# Recognition of a YARHG domain by a nanobody

The site on this YARHG domain-containing protein from Hyphomicrobiales posed a problem of mixed chemistry. Its helices and loops presented several arginines among acidic, polar and hydrophobic groups, and a binder had to compensate each for the water it displaced.

Target sequence: MADQPCDQLWQQRNSIFKAGGYCFRTPRAIAAFGNAGCKYDNILDVPLSARDRQVVNDIQRIERIKACPR

Starting nanobody: DVQLQESGGGLVQAGGSLRLSCAASGSLSDEYSVGWWRQAPGKEREFVARINDKKGTTLADSVKGRFTISIDSAENTLALQMNRLKPEDTAVYYCFASDDDVYWGQGTQVTVSS

Predicted complex (target, then binder):
Amino acid sequence: MADQPCDQLWQQRNSIFKAGGYCFRTPRAIAAFGNAGCKYDNILDVPLSARDRQVVNDIQRIERIKACPR
Amino acid sequence: DVQLQESGGGLVQAGGSLRLSCAASGSLSDEYSVGWWRQAPGKEREFVARINDKKGTTLADSVKGRFTISIDSAENTLALQMNRLKPEDTAVYYCFASDDDVYWGQGTQVTVSS
Repeated sequence: MADQPCDQLWQQRNSIFKAGGYCFRTPRAIAAFGNAGCKYDNILDVPLSARDRQVVNDIQRIERIKACPR
Repeated sequence: DVQLQESGGGLVQAGGSLRLSCAASGSLSDEYSVGWWRQAPGKEREFVARINDKKGTTLADSVKGRFTISIDSAENTLALQMNRLKPEDTAVYYCFASDDDVYWGQGTQVTVSS
């Protein structure tokens, strides 16, 4: 995970939110994932399993360590 | 990146009031939803209040009528006015800003004694 490029980490993390029904707000995320059928306008409301929450948290930690761009 | 710093926490008796502030190092632009979550010891984080990117506000049912959220764009700060506090309001209060990412402050402790 720490050896992966920032864009790959970003895609892995946000694919989890896509599967959870998140409605993306940035042009980059909308272009990459689309919003068809999305349910949650707030990222903090997206229902993630405990395992998915841990994966998201781990990826975000790595993104901060690598100083990945937003 | 947005860096957030909470202040204004403390000890207060039940029925009292407290005002939390959250200073942002970056602009709290219209593109962000901003707000507050709280976490009591041994519990999961709980939503408290937010101002969305279109300036609508949402409050948790447990605080509606008692808490008020506001933003001071001139001072680039987010505030939470907490009235008629109850012991169950005891928690660490975190401010946040979010678009597709979430930025959290370090938290400020609020303790409501009975």

All complexes were modelled, and the binding outcomes were predicted from them rather than measured. Numbering is sequential along each chain, not by an antibody scheme. Residues belong to the nanobody unless assigned to the target, and each mutant was built on and compared with the running best.

## D100→S

In CDR3, D100 lay against target Y22, F24, R25 and T26, hydrogen-bonding to Y22, T26 and the backbone of R25 and T26. Serine reduced predicted binding. No reliable pose emerged, perhaps because a short hydroxyl could not replace a carboxylate with several partners.

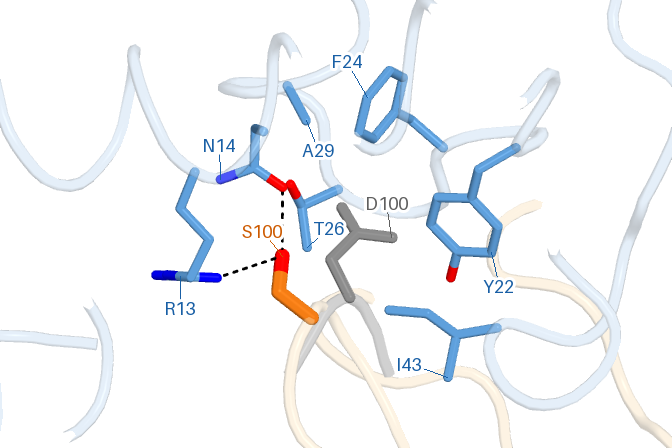
D100→S, with the old side chain gray, the new one orange and target residues, including Y22, F24 and T26, blue. The close-ups each come from a single predicted structure, whose polar contacts are dashed; the discussion ignores those that don't recur across predictions.

## D99→E/D100→H

This mutant replaced D100 together with D99, which had a backbone hydrogen bond to target Y22 and a salt bridge to target R70. The calculation disfavored the pair and left its placement uncertain. Loss of the D100 network was a plausible cause.

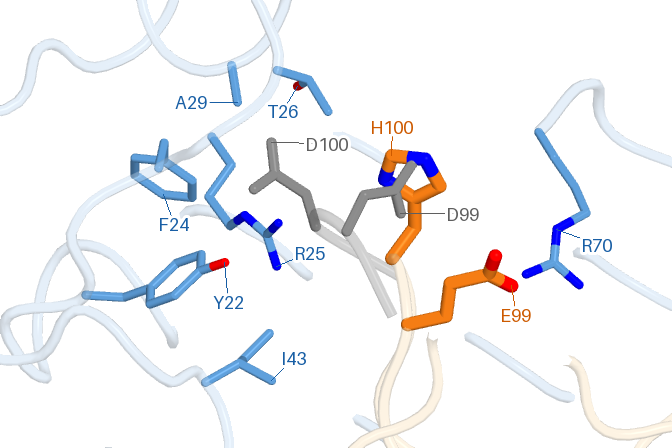
D99→E/D100→H beside target Y22, R25, T26 and R70.

## D30→R/D101→F

D30 in CDR1 had no steady contact, while D101 in CDR3 paired with target R13. Predicted binding became much stronger, making this the running best. R30 remained unengaged, but F101 packed against target R13, Q60, E63, R64 and R70, and its neighbors gained backbone hydrogen bonds. The ring probably suited the methylene chains and flat guanidinium groups around it, although this mutant did not isolate its effect.

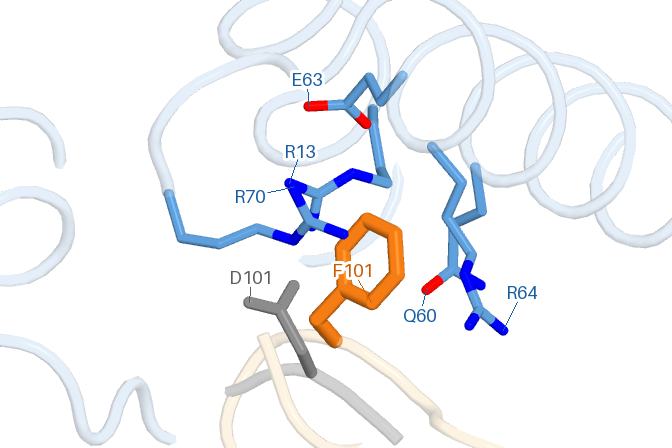
D101→F among target R13, Q60, E63, R64 and R70.

## S33→E/F101→S

S33 in CDR1 hydrogen-bonded to target R25 and N42, and F101 occupied the arginine-lined patch. The modelled interaction got far weaker. E33 formed a salt bridge with target R25, but S101 only grazed target R13 and I43. The new ion pair apparently could not repay the lost packing.

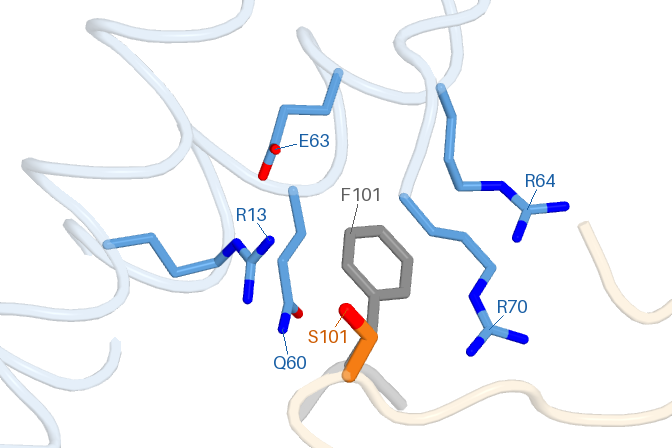
F101→S with target R13, Q60, R64 and R70.

## N52→D/F96→W

N52 in CDR2 brushed target N42, and F96 in CDR3 rested on target L44. Together the replacements were predicted to be damaging. D52 gained a hydrogen bond to target N42 and W96 still met target L44, but framework W104 lost that leucine, suggesting crowding by the larger ring.

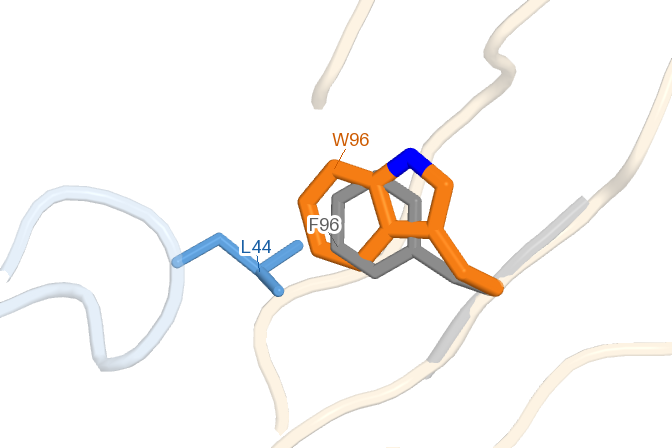
F96→W beside target L44.

## F101→P/Y103→R

F101 lay among the target's arginines, and Y103 hydrogen-bonded to one of them, R70. Replacing both was strongly disfavored by the calculation. No dependable complex was obtained. Proline may have distorted CDR3, and arginine may have met repulsion.

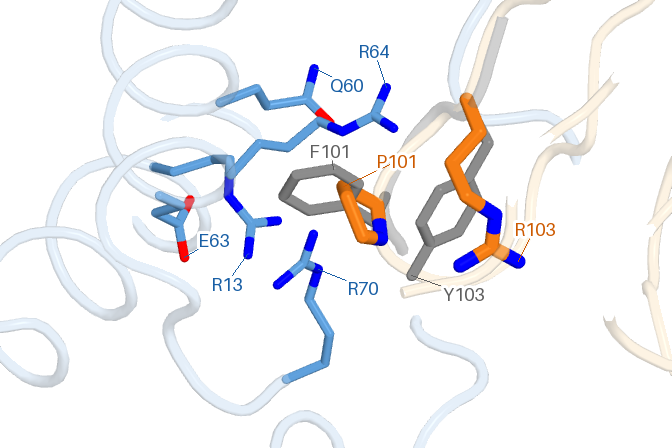
F101→P/Y103→R laid onto the earlier design's pose, near target R13, R64 and R70.

## D100→Y/Y103→F

D100 held the target loop from Y22 to T26, while Y103 bonded to target R70. Predicted binding fell sharply, and the pose was unresolved. Tyrosine was probably a poor substitute for the compact carboxylate, though the hydroxyl missing at 103 could also have mattered.

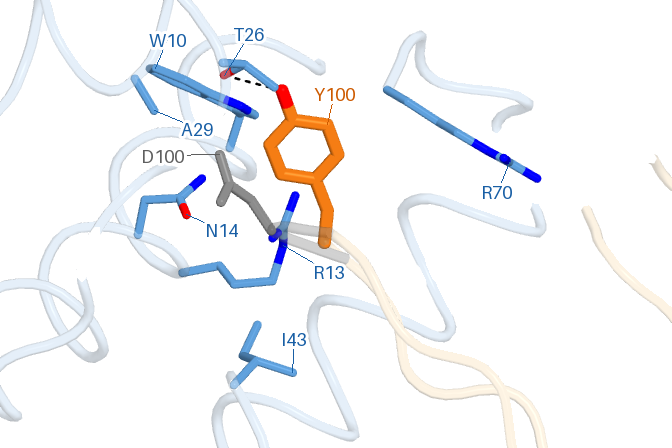
D100→Y near target R13, N14, T26 and I43.

## L28→N/F96→D

L28 in CDR1 had no lasting partner, whereas F96 touched target L44. The pair was predicted to be advantageous and was carried forward. N28 made no steady contact, D96 still met the leucine, and D100 gained a backbone hydrogen bond to target Y22. Less bulk at 96 may have let CDR3 settle, but neither replacement was tested alone.

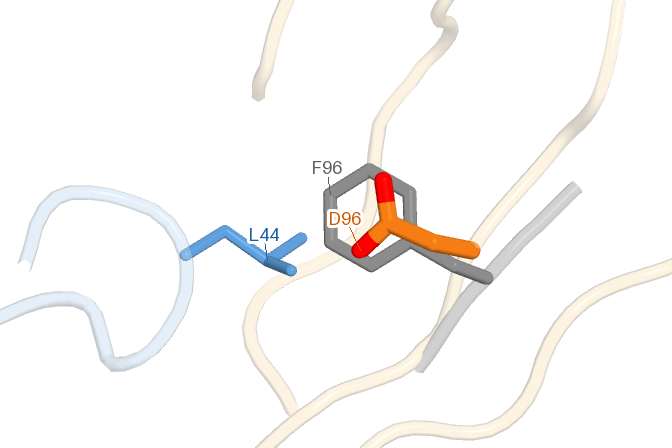
F96→D beside target L44.

## D96→N

D96, lying against target L44, was exchanged for its amide. Predicted binding was essentially unchanged, and aspartate stayed. N96 scarcely reached the leucine, and Y103 lost its bond to target R70. The charge at 96 seemed dispensable.

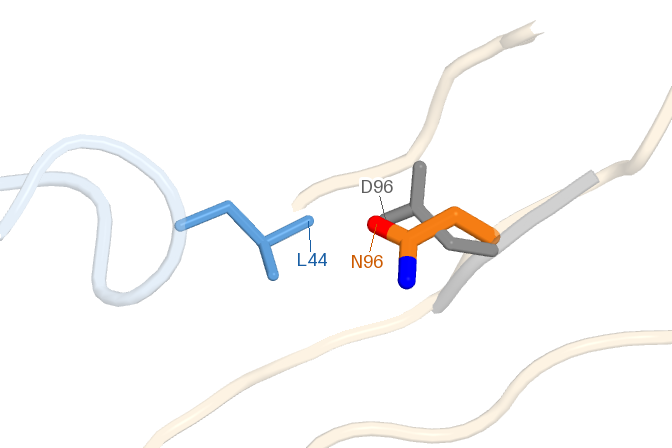
D96→N beside target L44.

## R50→K/D99→W

R50 in CDR2 touched target N42 and formed a salt bridge with target D45, while D99 contacted target Y22 and R25. The mutant's predicted binding was much weaker. With no trustworthy pose, altered salt-bridge geometry and tryptophan's bulk both remained possible causes.

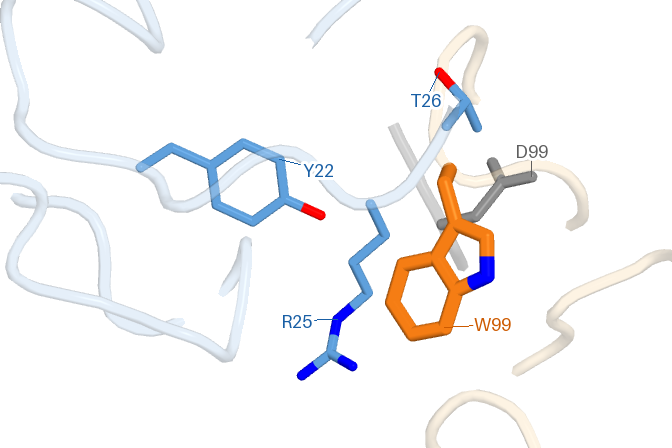
D99→W near target Y22, R25 and T26.

## D96→F/F101→Y

D96, on target L44, reverted to phenylalanine, and F101 in the arginine-lined patch acquired a hydroxyl. The calculation strongly disfavored this combination. Y101 hydrogen-bonded to the backbone of target Q60 but no longer packed against target E63, R64 or R70. The hydroxyl may have displaced the ring, with renewed bulk against the leucine possibly adding to the cost.

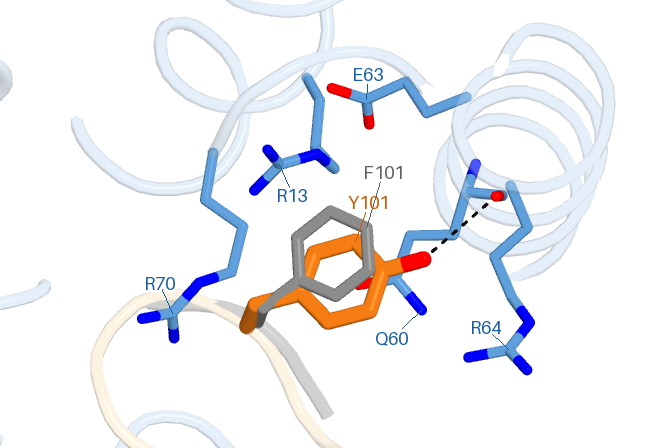
F101→Y among target R13, Q60, E63, R64 and R70.

## D96→S

Serine shortened the side chain with which D96 met target L44. It was predicted to be tolerated, without gain, so D96 remained. S96 hardly touched the leucine, suggesting that close packing from this position was unnecessary.

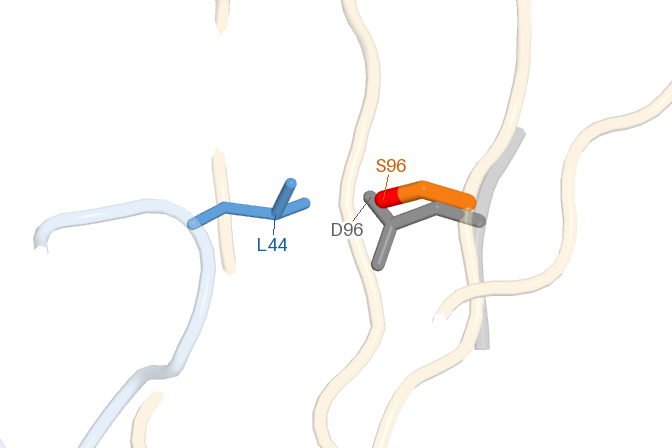
D96→S beside target L44.

## G56→I

G56 in CDR2 had no steady contact with the target. Isoleucine improved predicted binding and entered the running best. It found no target partner either, so the contacts did not explain the gain.

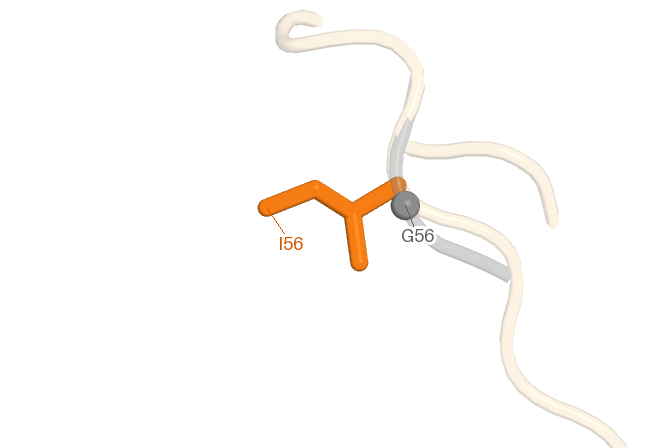
G56→I, with no target residue close enough to be drawn.

## D99→R/V102→I

D99 and V102 made backbone hydrogen bonds to target Y22 and Q60, respectively, and V102 also touched target L44. The modelled interaction got stronger, and both replacements were kept. Those contacts survived, and I102 additionally reached target I43. R99 lay along target R25 and T26 and bonded to the R25 backbone, while E31, D53 and S98 each lost a contact with that arginine. Either longer side chain may have improved the fit, despite the added positive charge.

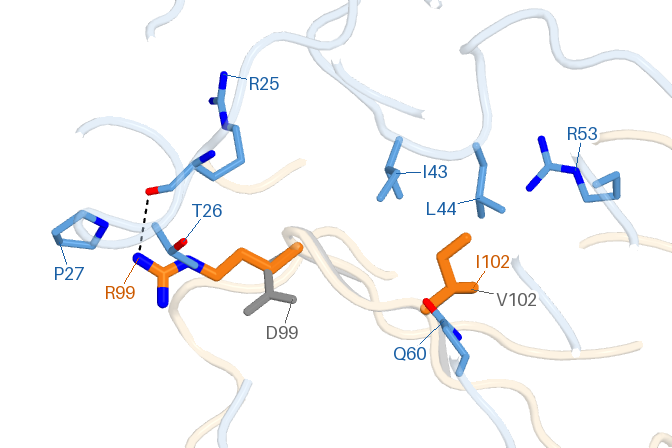
D99→R/V102→I with target R25, T26, I43, L44 and Q60.

## S33→P/F101→I

S33 now hydrogen-bonded to target N42, and F101 still filled its patch. Predicted binding was greatly reduced. P33 had no steady contact, I101 retained only target Q60 and R70, and R99 lost its bond to target R25 while lying near that residue's like charge. A branched side chain probably covered the patch less well than a flat ring, though proline could have contributed.

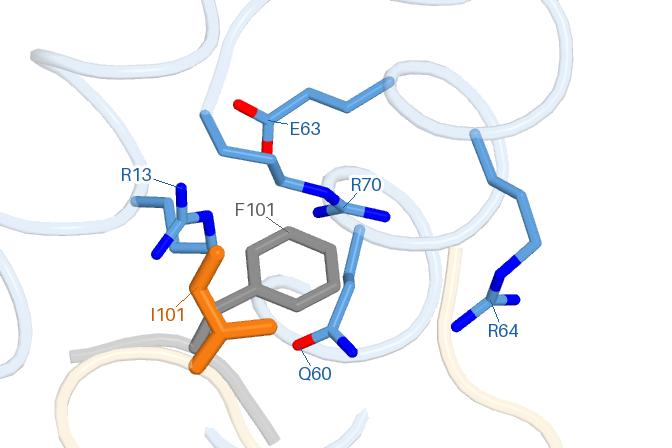
F101→I with target R13, Q60, R64 and R70.

## D100→N

Asparagine preserved the size of D100, still bonded to the target loop from Y22 to T26, but removed its charge. This was predicted to be severely damaging, and no convincing pose was found. The loop likely required a charged group with two hydrogen-bond-accepting oxygens.

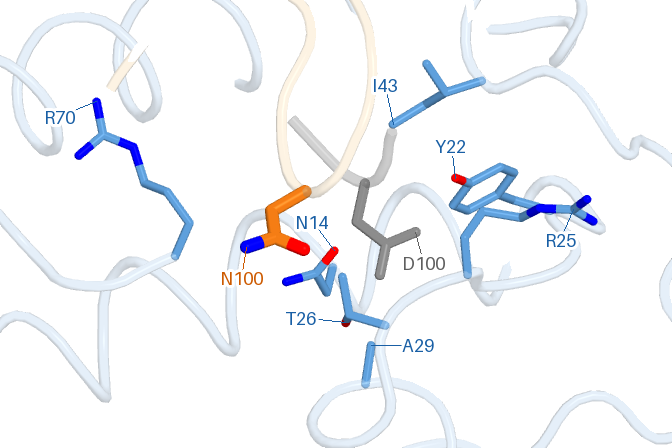
D100→N laid onto the earlier design's pose, near target Y22, R25 and T26.

## F101→D

F101, packed against target R13, Q60, E63, R64 and R70, reverted to aspartate. The modelled interaction got weaker. D101 formed a salt bridge with target R70, but the ring's packing vanished, as did bonds from D1 and V2 to the target's arginines. This isolated replacement suggested that aromatic packing was worth more here than charge pairing.

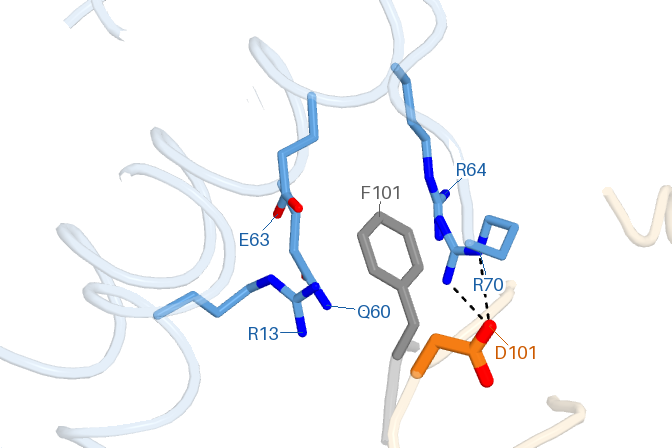
F101→D among target R13, Q60, E63, R64 and R70.

## The resulting design

The best design carried L28→N/D30→R/G56→I/F96→D/D99→R/D101→F/V102→I. Its interface was confidently modelled, and its predicted binding was far stronger than at the start.

Final sequence: DVQLQESGGGLVQAGGSLRLSCAASGSNSREYSVGWWRQAPGKEREFVARINDKKITTLADSVKGRFTISIDSAENTLALQMNRLKPEDTAVYYCDASRDFIYWGQGTQVTVSS

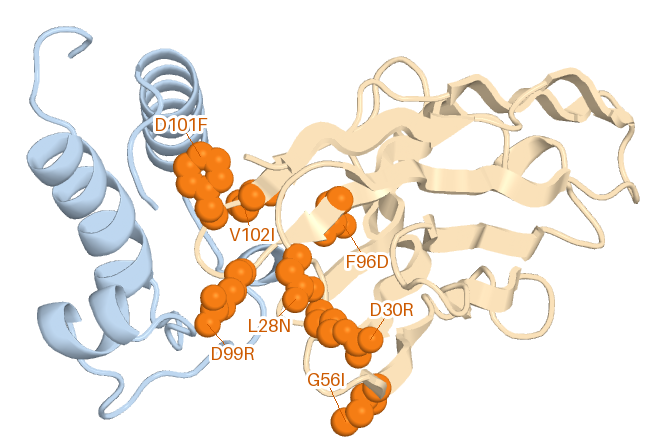
The final complex, with the target pale blue, the binder pale orange and side chains that differ from the start as orange spheres.

## What the predictions favored

The predictions favored an interface centered on two adjacent CDR3 residues: aspartate at 100, bonding to the target loop from Y22 to T26, and phenylalanine at 101, lying among target R13, Q60, E63, R64 and R70. Around them, W37, I102 and W104 covered target L44, while R50, D53 and D1 supplied salt bridges. Arginine at 99 and isoleucine at 102 were favored as a pair, and isoleucine at 56 helped for no evident reason. Position 96 accepted small polar side chains about equally, whereas mutants with aromatic residues there fared worse, always alongside another change.

The replacements to avoid were those at 100 and 101. Every mutant that gave up the aspartate or the phenylalanine had weaker predicted binding, even when the substitute was a close chemical relative or, at 101, offered the nearby arginines an opposite charge.